User: The target is a DUF2726 domain-containing protein from Ruminococcus: MNNTYNPLPQYKQMQYINTYGFYPYKERKLLTNNEYRFYYNLVQLADKYNLSVQVKMRLADIIEVDKCKITNQEYMSYFGKIKSKHIDFVLTHKYTMQMIAAIELDDKSHEKQKRIERDAFVNNALTAAGIDFIRSYNFNINSLEPILIYILRKKNIIK

The starting binder is a nanobody: EVQLVESGGGLVQAGGFLRLSCELRGSTLSNYFMAWFRQAPGKEREFVAGMDRNGASIEFVKGRFTISRDNAKSTVYLQMSSLKPEDTAIYFCARSQLVMITIDDDYYDYWGRGTQVTVSS

In silico complex, binder last:
Amino acid sequence: MNNTYNPLPQYKQMQYINTYGFYPYKERKLLTNNEYRFYYNLVQLADKYNLSVQVKMRLADIIEVDKCKITNQEYMSYFGKIKSKHIDFVLTHKYTMQMIAAIELDDKSHEKQKRIERDAFVNNALTAAGIDFIRSYNFNINSLEPILIYILRKKNIIK
Amino acid sequence: EVQLVESGGGLVQAGGFLRLSCELRGSTLSNYFMAWFRQAPGKEREFVAGMDRNGASIEFVKGRFTISRDNAKSTVYLQMSSLKPEDTAIYFCARSQLVMITIDDDYYDYWGRGTQVTVSS
């Protein structure tokens, strides 16, 4: 028996609300297998420092347009640049939810210049917002701990 | 034109000390993330140490290598101690395009020619 109050209409008994339309959606995995293996190792690292791992965070949920620096007309242009982008992983402090670092998964391509241009907007936006970020190549976790320690020291979270 | 000039490399016995210097010419250090990389024969270039404009540092060779800077002299240093044969490499000084930390050598726009460090057993 369902213990919750249910204010829904009488057709709640139907598994799908097909009376009003067509809803061709199915579950998808949040992470690929390689992303999950990286995530598993990242959680182990984060736990050492009382950090939580957030996955697939919208860029617009971690930075915002500074309305003091732009006009109302310009706001929609700058918001448009961040509204559909996301960050692969974000580290937050477990108890305060303080933003610690953004982590992007990437691969090294043959075209250094194209990779830098592709990444330039997000890198510049995070930098302007004062958010530290780390790029991990080929799902490599080994370099992350020294960088994380540096960031935590800079933020006076560890000694 | 911006130029990075390394010095201080050489041959040293295991357990020894070296101090590498990197002079930035044609610009000031004060706003840049500066780093040392190294490349041993047959290996990829790897990050060794870096320092942001506020003096916060990261050292991958923990406990043995220390980065420092002198903004008045536009110079970055790598103090190397307890040297081991595996530290044998060409050491490069580099200036980042970014204000913040990166260990990705693709984000460094100016590089020195490198200085050889050879540690004999």

Where do they meet?

Reply: The binder's CDR2 and framework Phe60 lie against the target helix bearing Pro146, Ile147 and Tyr150. CDR3 reaches from that helix across the target's Phe133 strand to its basic Lys108, Lys112 and Arg115. Numbering is sequential along each chain, with no antibody scheme. Nothing here is measured in a lab: structures and outcomes alike are computed. Each variant is built on the best design so far, called the reference.

User: Does A56N retain, exceed or fall short of the starting design's binding?

Reply: It is predicted to exceed it, and becomes the reference. In CDR2, Ala56 rests against target Tyr150. The longer asparagine keeps that contact and also reaches target Lys154, which probably explains the gain.

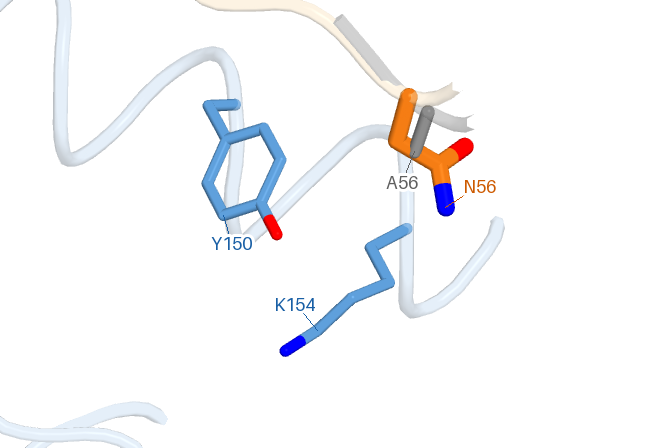
A56N beside target Tyr150 and Lys154, with the old side chain gray, the new one orange and target residues blue. Each close-up shows one of several predicted models, with close polar atoms joined by dashes; a bond that most other predictions lack is treated as absent in the text.

User: Does M100Q/D106E improve binding, or is it a liability?

Reply: It's a predicted liability. In CDR3, Met100 lies against target Phe133, whereas the polar glutamine meets Thr127 instead. Glu106 adds a salt bridge to target Lys112, but binder Asp104 loses its bridge to Arg115. Either mutation could be responsible.

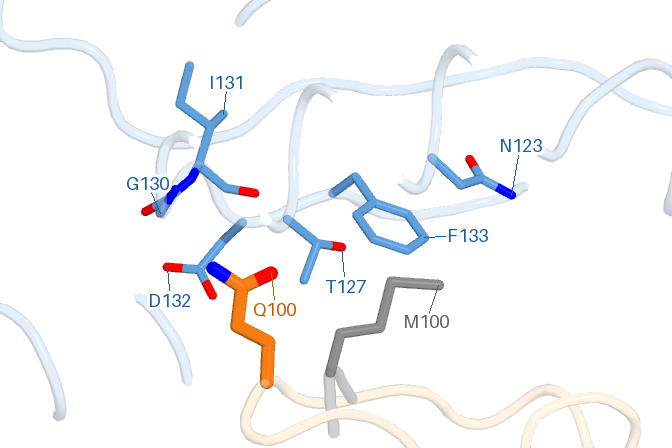
M100Q with target Thr127, Asp132 and Phe133.

User: Does D106S reduce the binder's affinity?

Reply: No, predicted affinity stays about the same. Serine gives up the salt bridge to target Arg115 but still touches Lys112 and adds Ile116. Binder Asp104 also loses its bridge to target Lys108, so these charge pairs seem dispensable here.

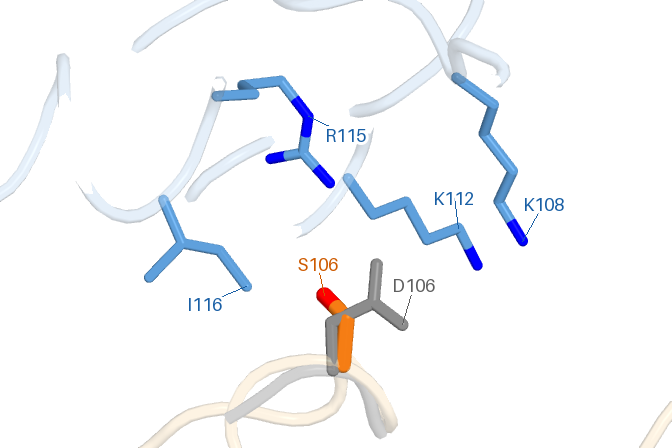
D106S among target Lys108, Lys112, Arg115 and Ile116.

User: Indicate whether I58L raises, lowers or preserves binding.

Reply: It preserves predicted binding, and the reference keeps Ile58. Both side chains cover target Pro146, Ile147 and Tyr150, as suits two hydrophobic residues of equal size.

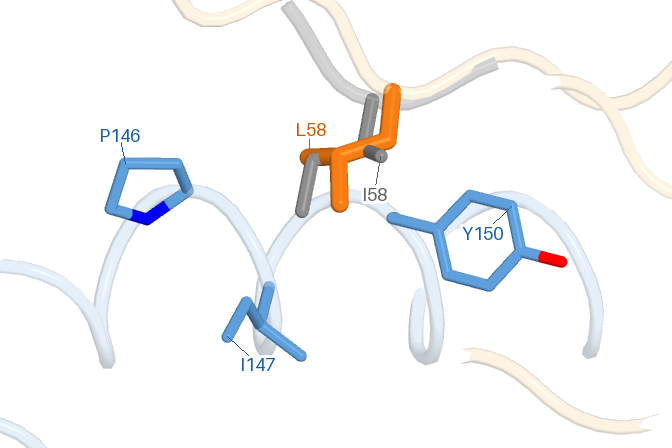
I58L against target Pro146, Ile147 and Tyr150.

User: What is the net effect of S57L/D106E?

Reply: A net loss in predicted binding. CDR2 position 57 only grazes target Tyr150 either way. Glu106 keeps the bridge to target Arg115, while binder Asp104 again loses its own. The longer acid may compete with its neighbour, though its effect isn't isolated.

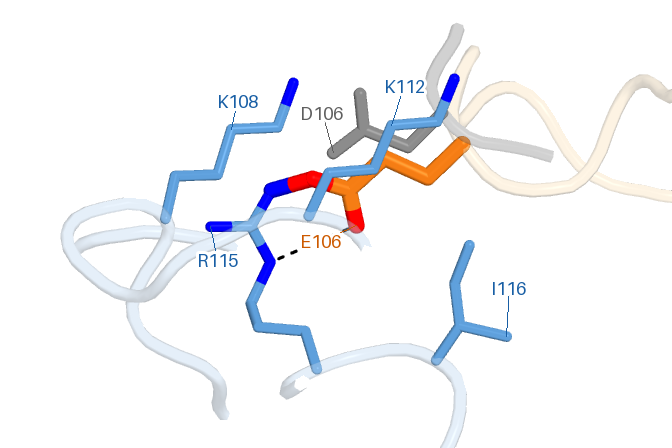
D106E with target Lys108, Lys112, Arg115 and Ile116.

User: Were the binder to carry I101R/D105Y, how would it fare?

Reply: Likely on par with the reference, which stays. Like isoleucine, Arg101 touches target Tyr150, and it adds a salt bridge to Asp132 and a hydrogen bond to the Phe133 backbone. Tyr105 forfeits aspartate's bridge to target Lys108, so gain and loss may cancel.

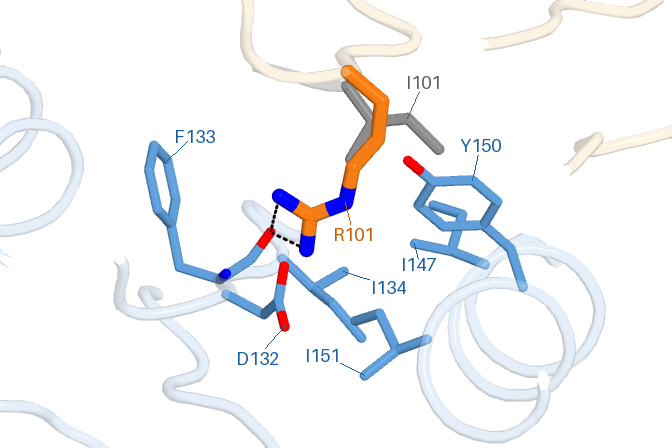
I101R near target Asp132, Phe133 and Tyr150.

User: Does S96K/V99T retain, exceed or fall short of the reference's binding?

Reply: It far exceeds it in the prediction, and both CDR3 mutations are carried forward. Val99 hardly reaches target Thr127, whereas threonine, similar in shape but bearing a hydroxyl, hydrogen-bonds to Asn123 and Thr127. Binder Ile101 also gains backbone hydrogen bonds with target Phe133 and Arg135, as in strand pairing. Position 96 makes no lasting contact either way, so Thr99 is the likelier cause, but an indirect role for Lys96 remains possible.

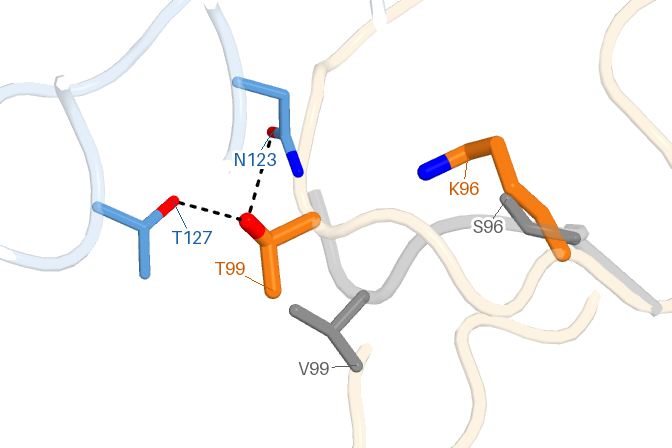
S96K/V99T with target Asn123 and Thr127, the old binder laid onto the new pose.

User: Is F33Q/I58P an improvement or a liability?

Reply: A large predicted liability. Pro58 keeps target Tyr150 but loses Pro146 and Ile147, and in CDR1, Gln33 loses phenylalanine's faint touch on that tyrosine. Uncovering the hydrophobic patch plausibly hurts, and proline may also constrain the backbone.

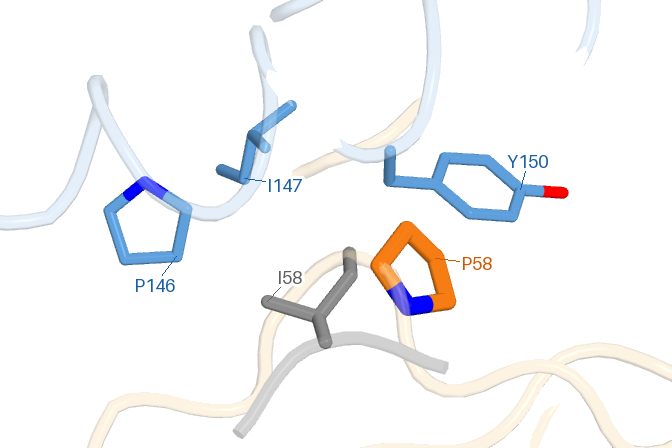
I58P beside target Pro146, Ile147 and Tyr150.

User: Does S57D/Y107L reduce affinity?

Reply: Yes, predicted affinity drops sharply. In CDR3, Tyr107 lies against target Ile116, Asp119 and Arg135 and hydrogen-bonds to Asp119, while leucine merely brushes Asn123. Binder Ile101 also loses its backbone pairing. Asp57 stays peripheral, so the missing tyrosine is the main suspect.

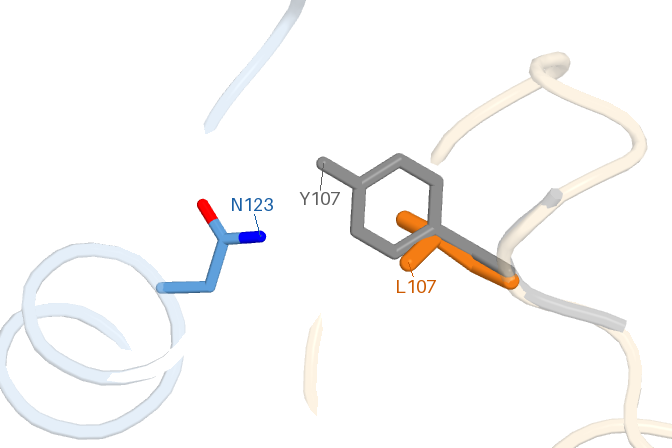
Y107L near target Asn123, the old binder laid onto the new pose.

User: Does Y107S alone raise, lower or preserve binding?

Reply: It greatly lowers predicted binding. Serine holds none of tyrosine's contacts, and binder Met100, Ile101 and Thr102 each lose an interaction with target Arg135. Position 107 therefore matters by itself, apparently because the ring both fills space and carries the hydroxyl within reach of target Asp119.

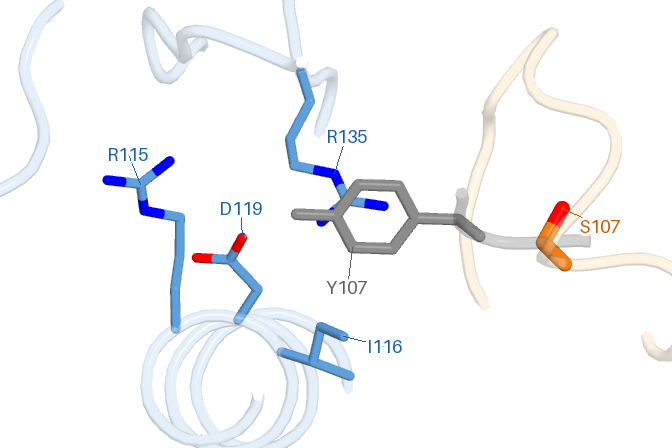
Y107S with target Arg115, Ile116, Asp119 and Arg135.

User: What is the net effect of I101Y/D106Y?

Reply: A large net loss in modelled binding. Tyr101 keeps the backbone pairing and hydrogen-bonds to target Lys154, but loses isoleucine's contacts with Ile134 and Ile147. Tyr106 gives up salt bridges to target Lys112 and Arg115. Since serine is tolerated at 106 on an earlier reference, poor fit of the bulky rings may matter more than lost charge.

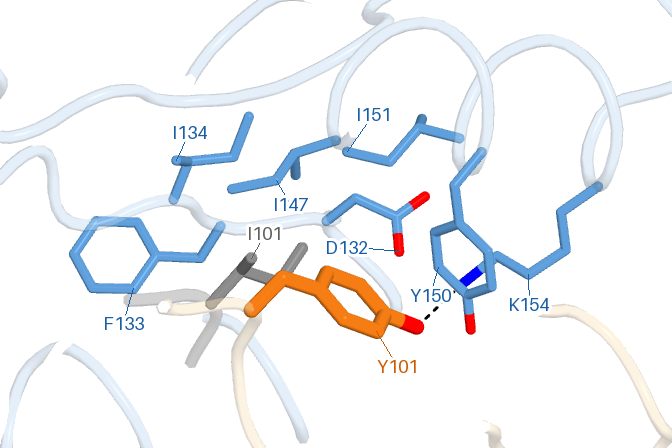
I101Y among target Ile134, Ile147, Tyr150 and Lys154.

User: How would the binder fare with F33S/D106E?

Reply: Likely far worse than the reference. Ser33 loses the light contact with target Tyr150, and Glu106 leaves target Lys112 and Arg115 for Arg135. The binder shifts, and its Ile101 loses the backbone bond to target Phe133. Phe33 may help support the binding loops, but the contacts don't show which mutation causes the shift.

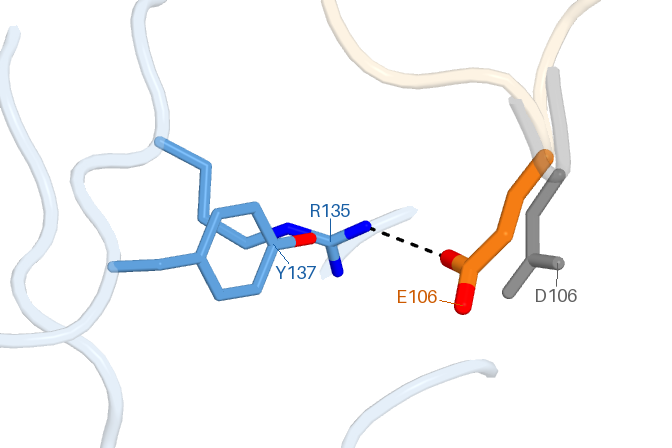
D106E with target Arg135 and Tyr137, the old binder laid onto the new pose.

User: Does D52I/L98Y retain, exceed or fall short of the reference's binding?

Reply: It is predicted to fall far short. In CDR2, Asp52 hydrogen-bonds to target Tyr150, which isoleucine's side chain cannot do. In CDR3, Tyr98 touches target Ala120 just as leucine does, so the lost hydrogen bond is the more visible explanation.

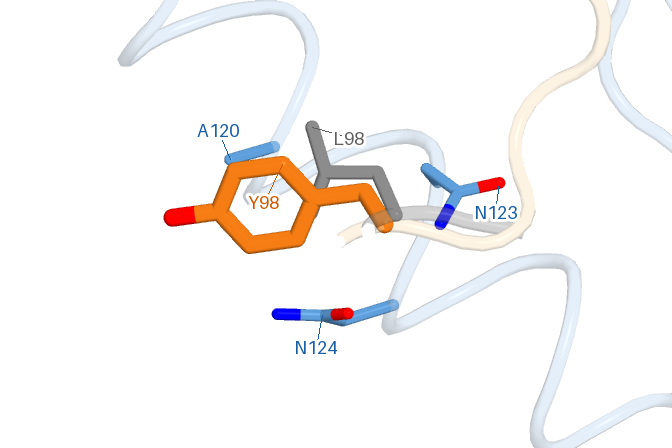
L98Y beside target Ala120, Asn123 and Asn124.

User: Does D52L/L98D improve binding, or is it a liability?

Reply: It's a severe predicted liability. Leu52 likewise loses the bond to target Tyr150, and the charged Asp98 loses leucine's contact with target Ala120. Both variants suggest that binder Asp52 matters, though neither separates it from position 98.

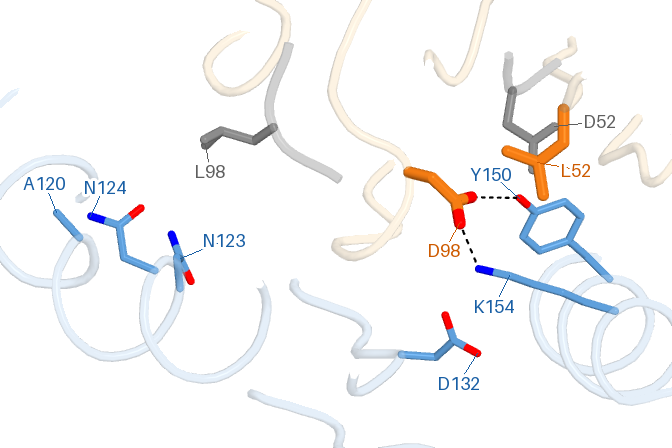
D52L/L98D with target Ala120, Asn123 and Tyr150.

User: Does S57Y/I58M reduce affinity?

Reply: No, computed affinity is about unchanged, and the reference stands. Tyr57 gains a hydrogen bond to target Arg153, while Met58 keeps target Ile147 and Tyr150 but loses Pro146. Binder Ile101 loses its backbone pairing, perhaps offset by new contacts such as binder Phe33 on target Tyr150.

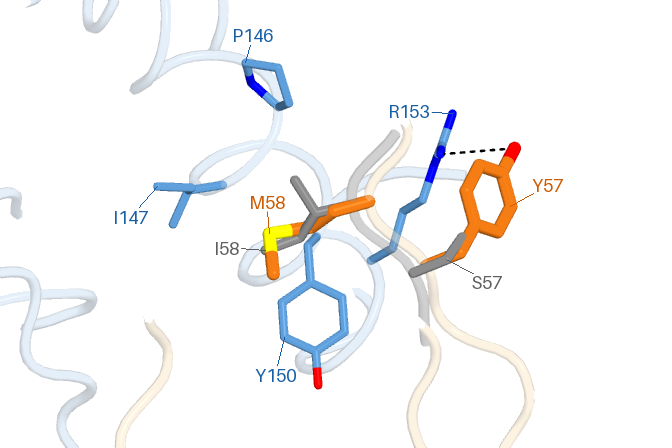
S57Y/I58M with target Pro146, Ile147, Tyr150 and Arg153.

User: Indicate whether I58S raises, lowers or preserves binding.

Reply: It lowers predicted binding steeply. Serine still touches target Tyr150 and hydrogen-bonds to the Pro146 backbone, but isoleucine's packing against Pro146 and Ile147 is gone. A polar bond seems a poor substitute for hydrophobic cover here.

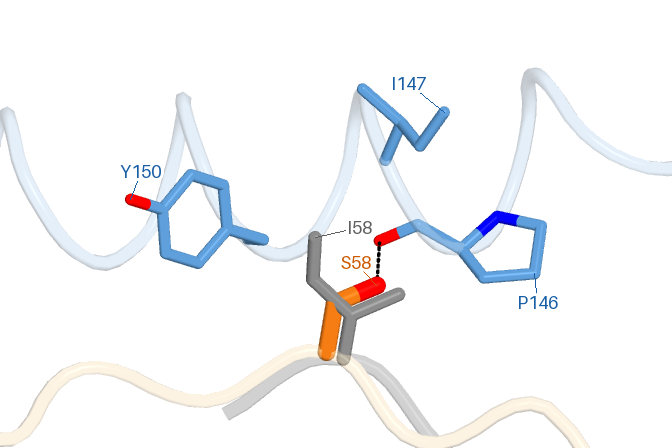
I58S against target Pro146, Ile147 and Tyr150.

User: What is the net effect of I101W?

Reply: A net loss in predicted binding. Tryptophan keeps the backbone pairing and the contacts with target Ile134 and Ile147, but loses Tyr150 and Ile151. Its broad, flat ring probably fits between strand and helix less well than isoleucine.

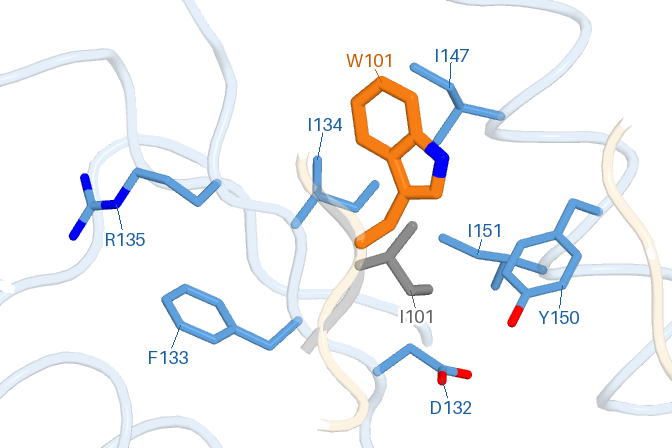
I101W among target Ile134, Ile147, Tyr150 and Ile151.

User: Were the binder to carry I58L/M100L, how would it fare?

Reply: Likely better, and it becomes the reference. Leu58 covers the same helix patch as isoleucine. Leu100 keeps methionine's contacts with target Asp119, Asn123 and Phe133, dropping Arg135. I58L alone is neutral on an earlier reference, which hints at Leu100, but the contacts don't explain the gain.

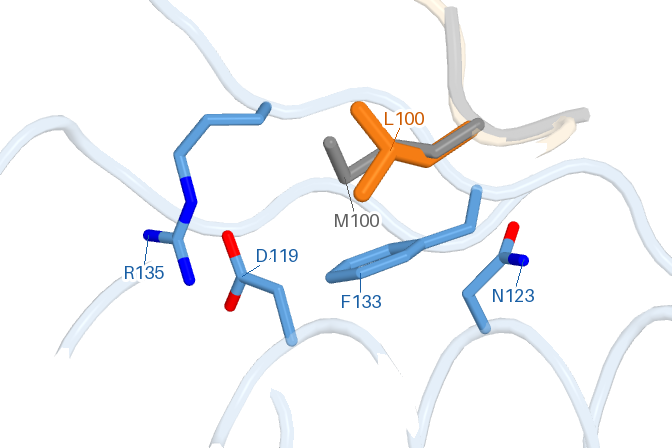
M100L with target Asp119, Asn123, Phe133 and Arg135.

User: Which design is best overall?

Reply: The one carrying A56N/I58L/S96K/V99T/M100L, predicted to bind far better than the start, with a confidently modelled interface: EVQLVESGGGLVQAGGFLRLSCELRGSTLSNYFMAWFRQAPGKEREFVAGMDRNGNSLEFVKGRFTISRDNAKSTVYLQMSSLKPEDTAIYFCARKQLTLITIDDDYYDYWGRGTQVTVSS

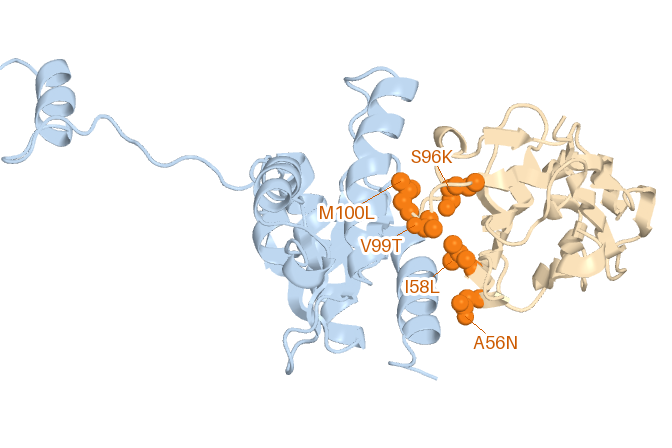
The whole final complex, target pale blue and binder pale orange, with side chains that differ from the start as orange spheres.

User: What does this target want from a binder?

Reply: Against the target's Tyr150 helix, the predictions favor a hydrogen-bonding aspartate at binder position 52, asparagine at 56 and a sizeable hydrophobic residue at 58, such as leucine or isoleucine.

In CDR3, they favor Thr99 bonding to target Asn123 and Thr127, and Leu100 against target Phe133, though each arrives with a partner mutation. Binder Ile101 suits the hydrophobic space between strand and helix while pairing its backbone with the strand, and Tyr107 supplies a ring and hydroxyl by target Asp119. Individual salt bridges to the basic patch appear more negotiable.

The predictions disfavor serine at binder positions 58 and 107 and tryptophan at 101. From paired mutations, and so less certainly, they also disfavor Pro58, Tyr101, Leu107, glutamate or tyrosine at 106, and replacing Phe33, Asp52 or Leu98.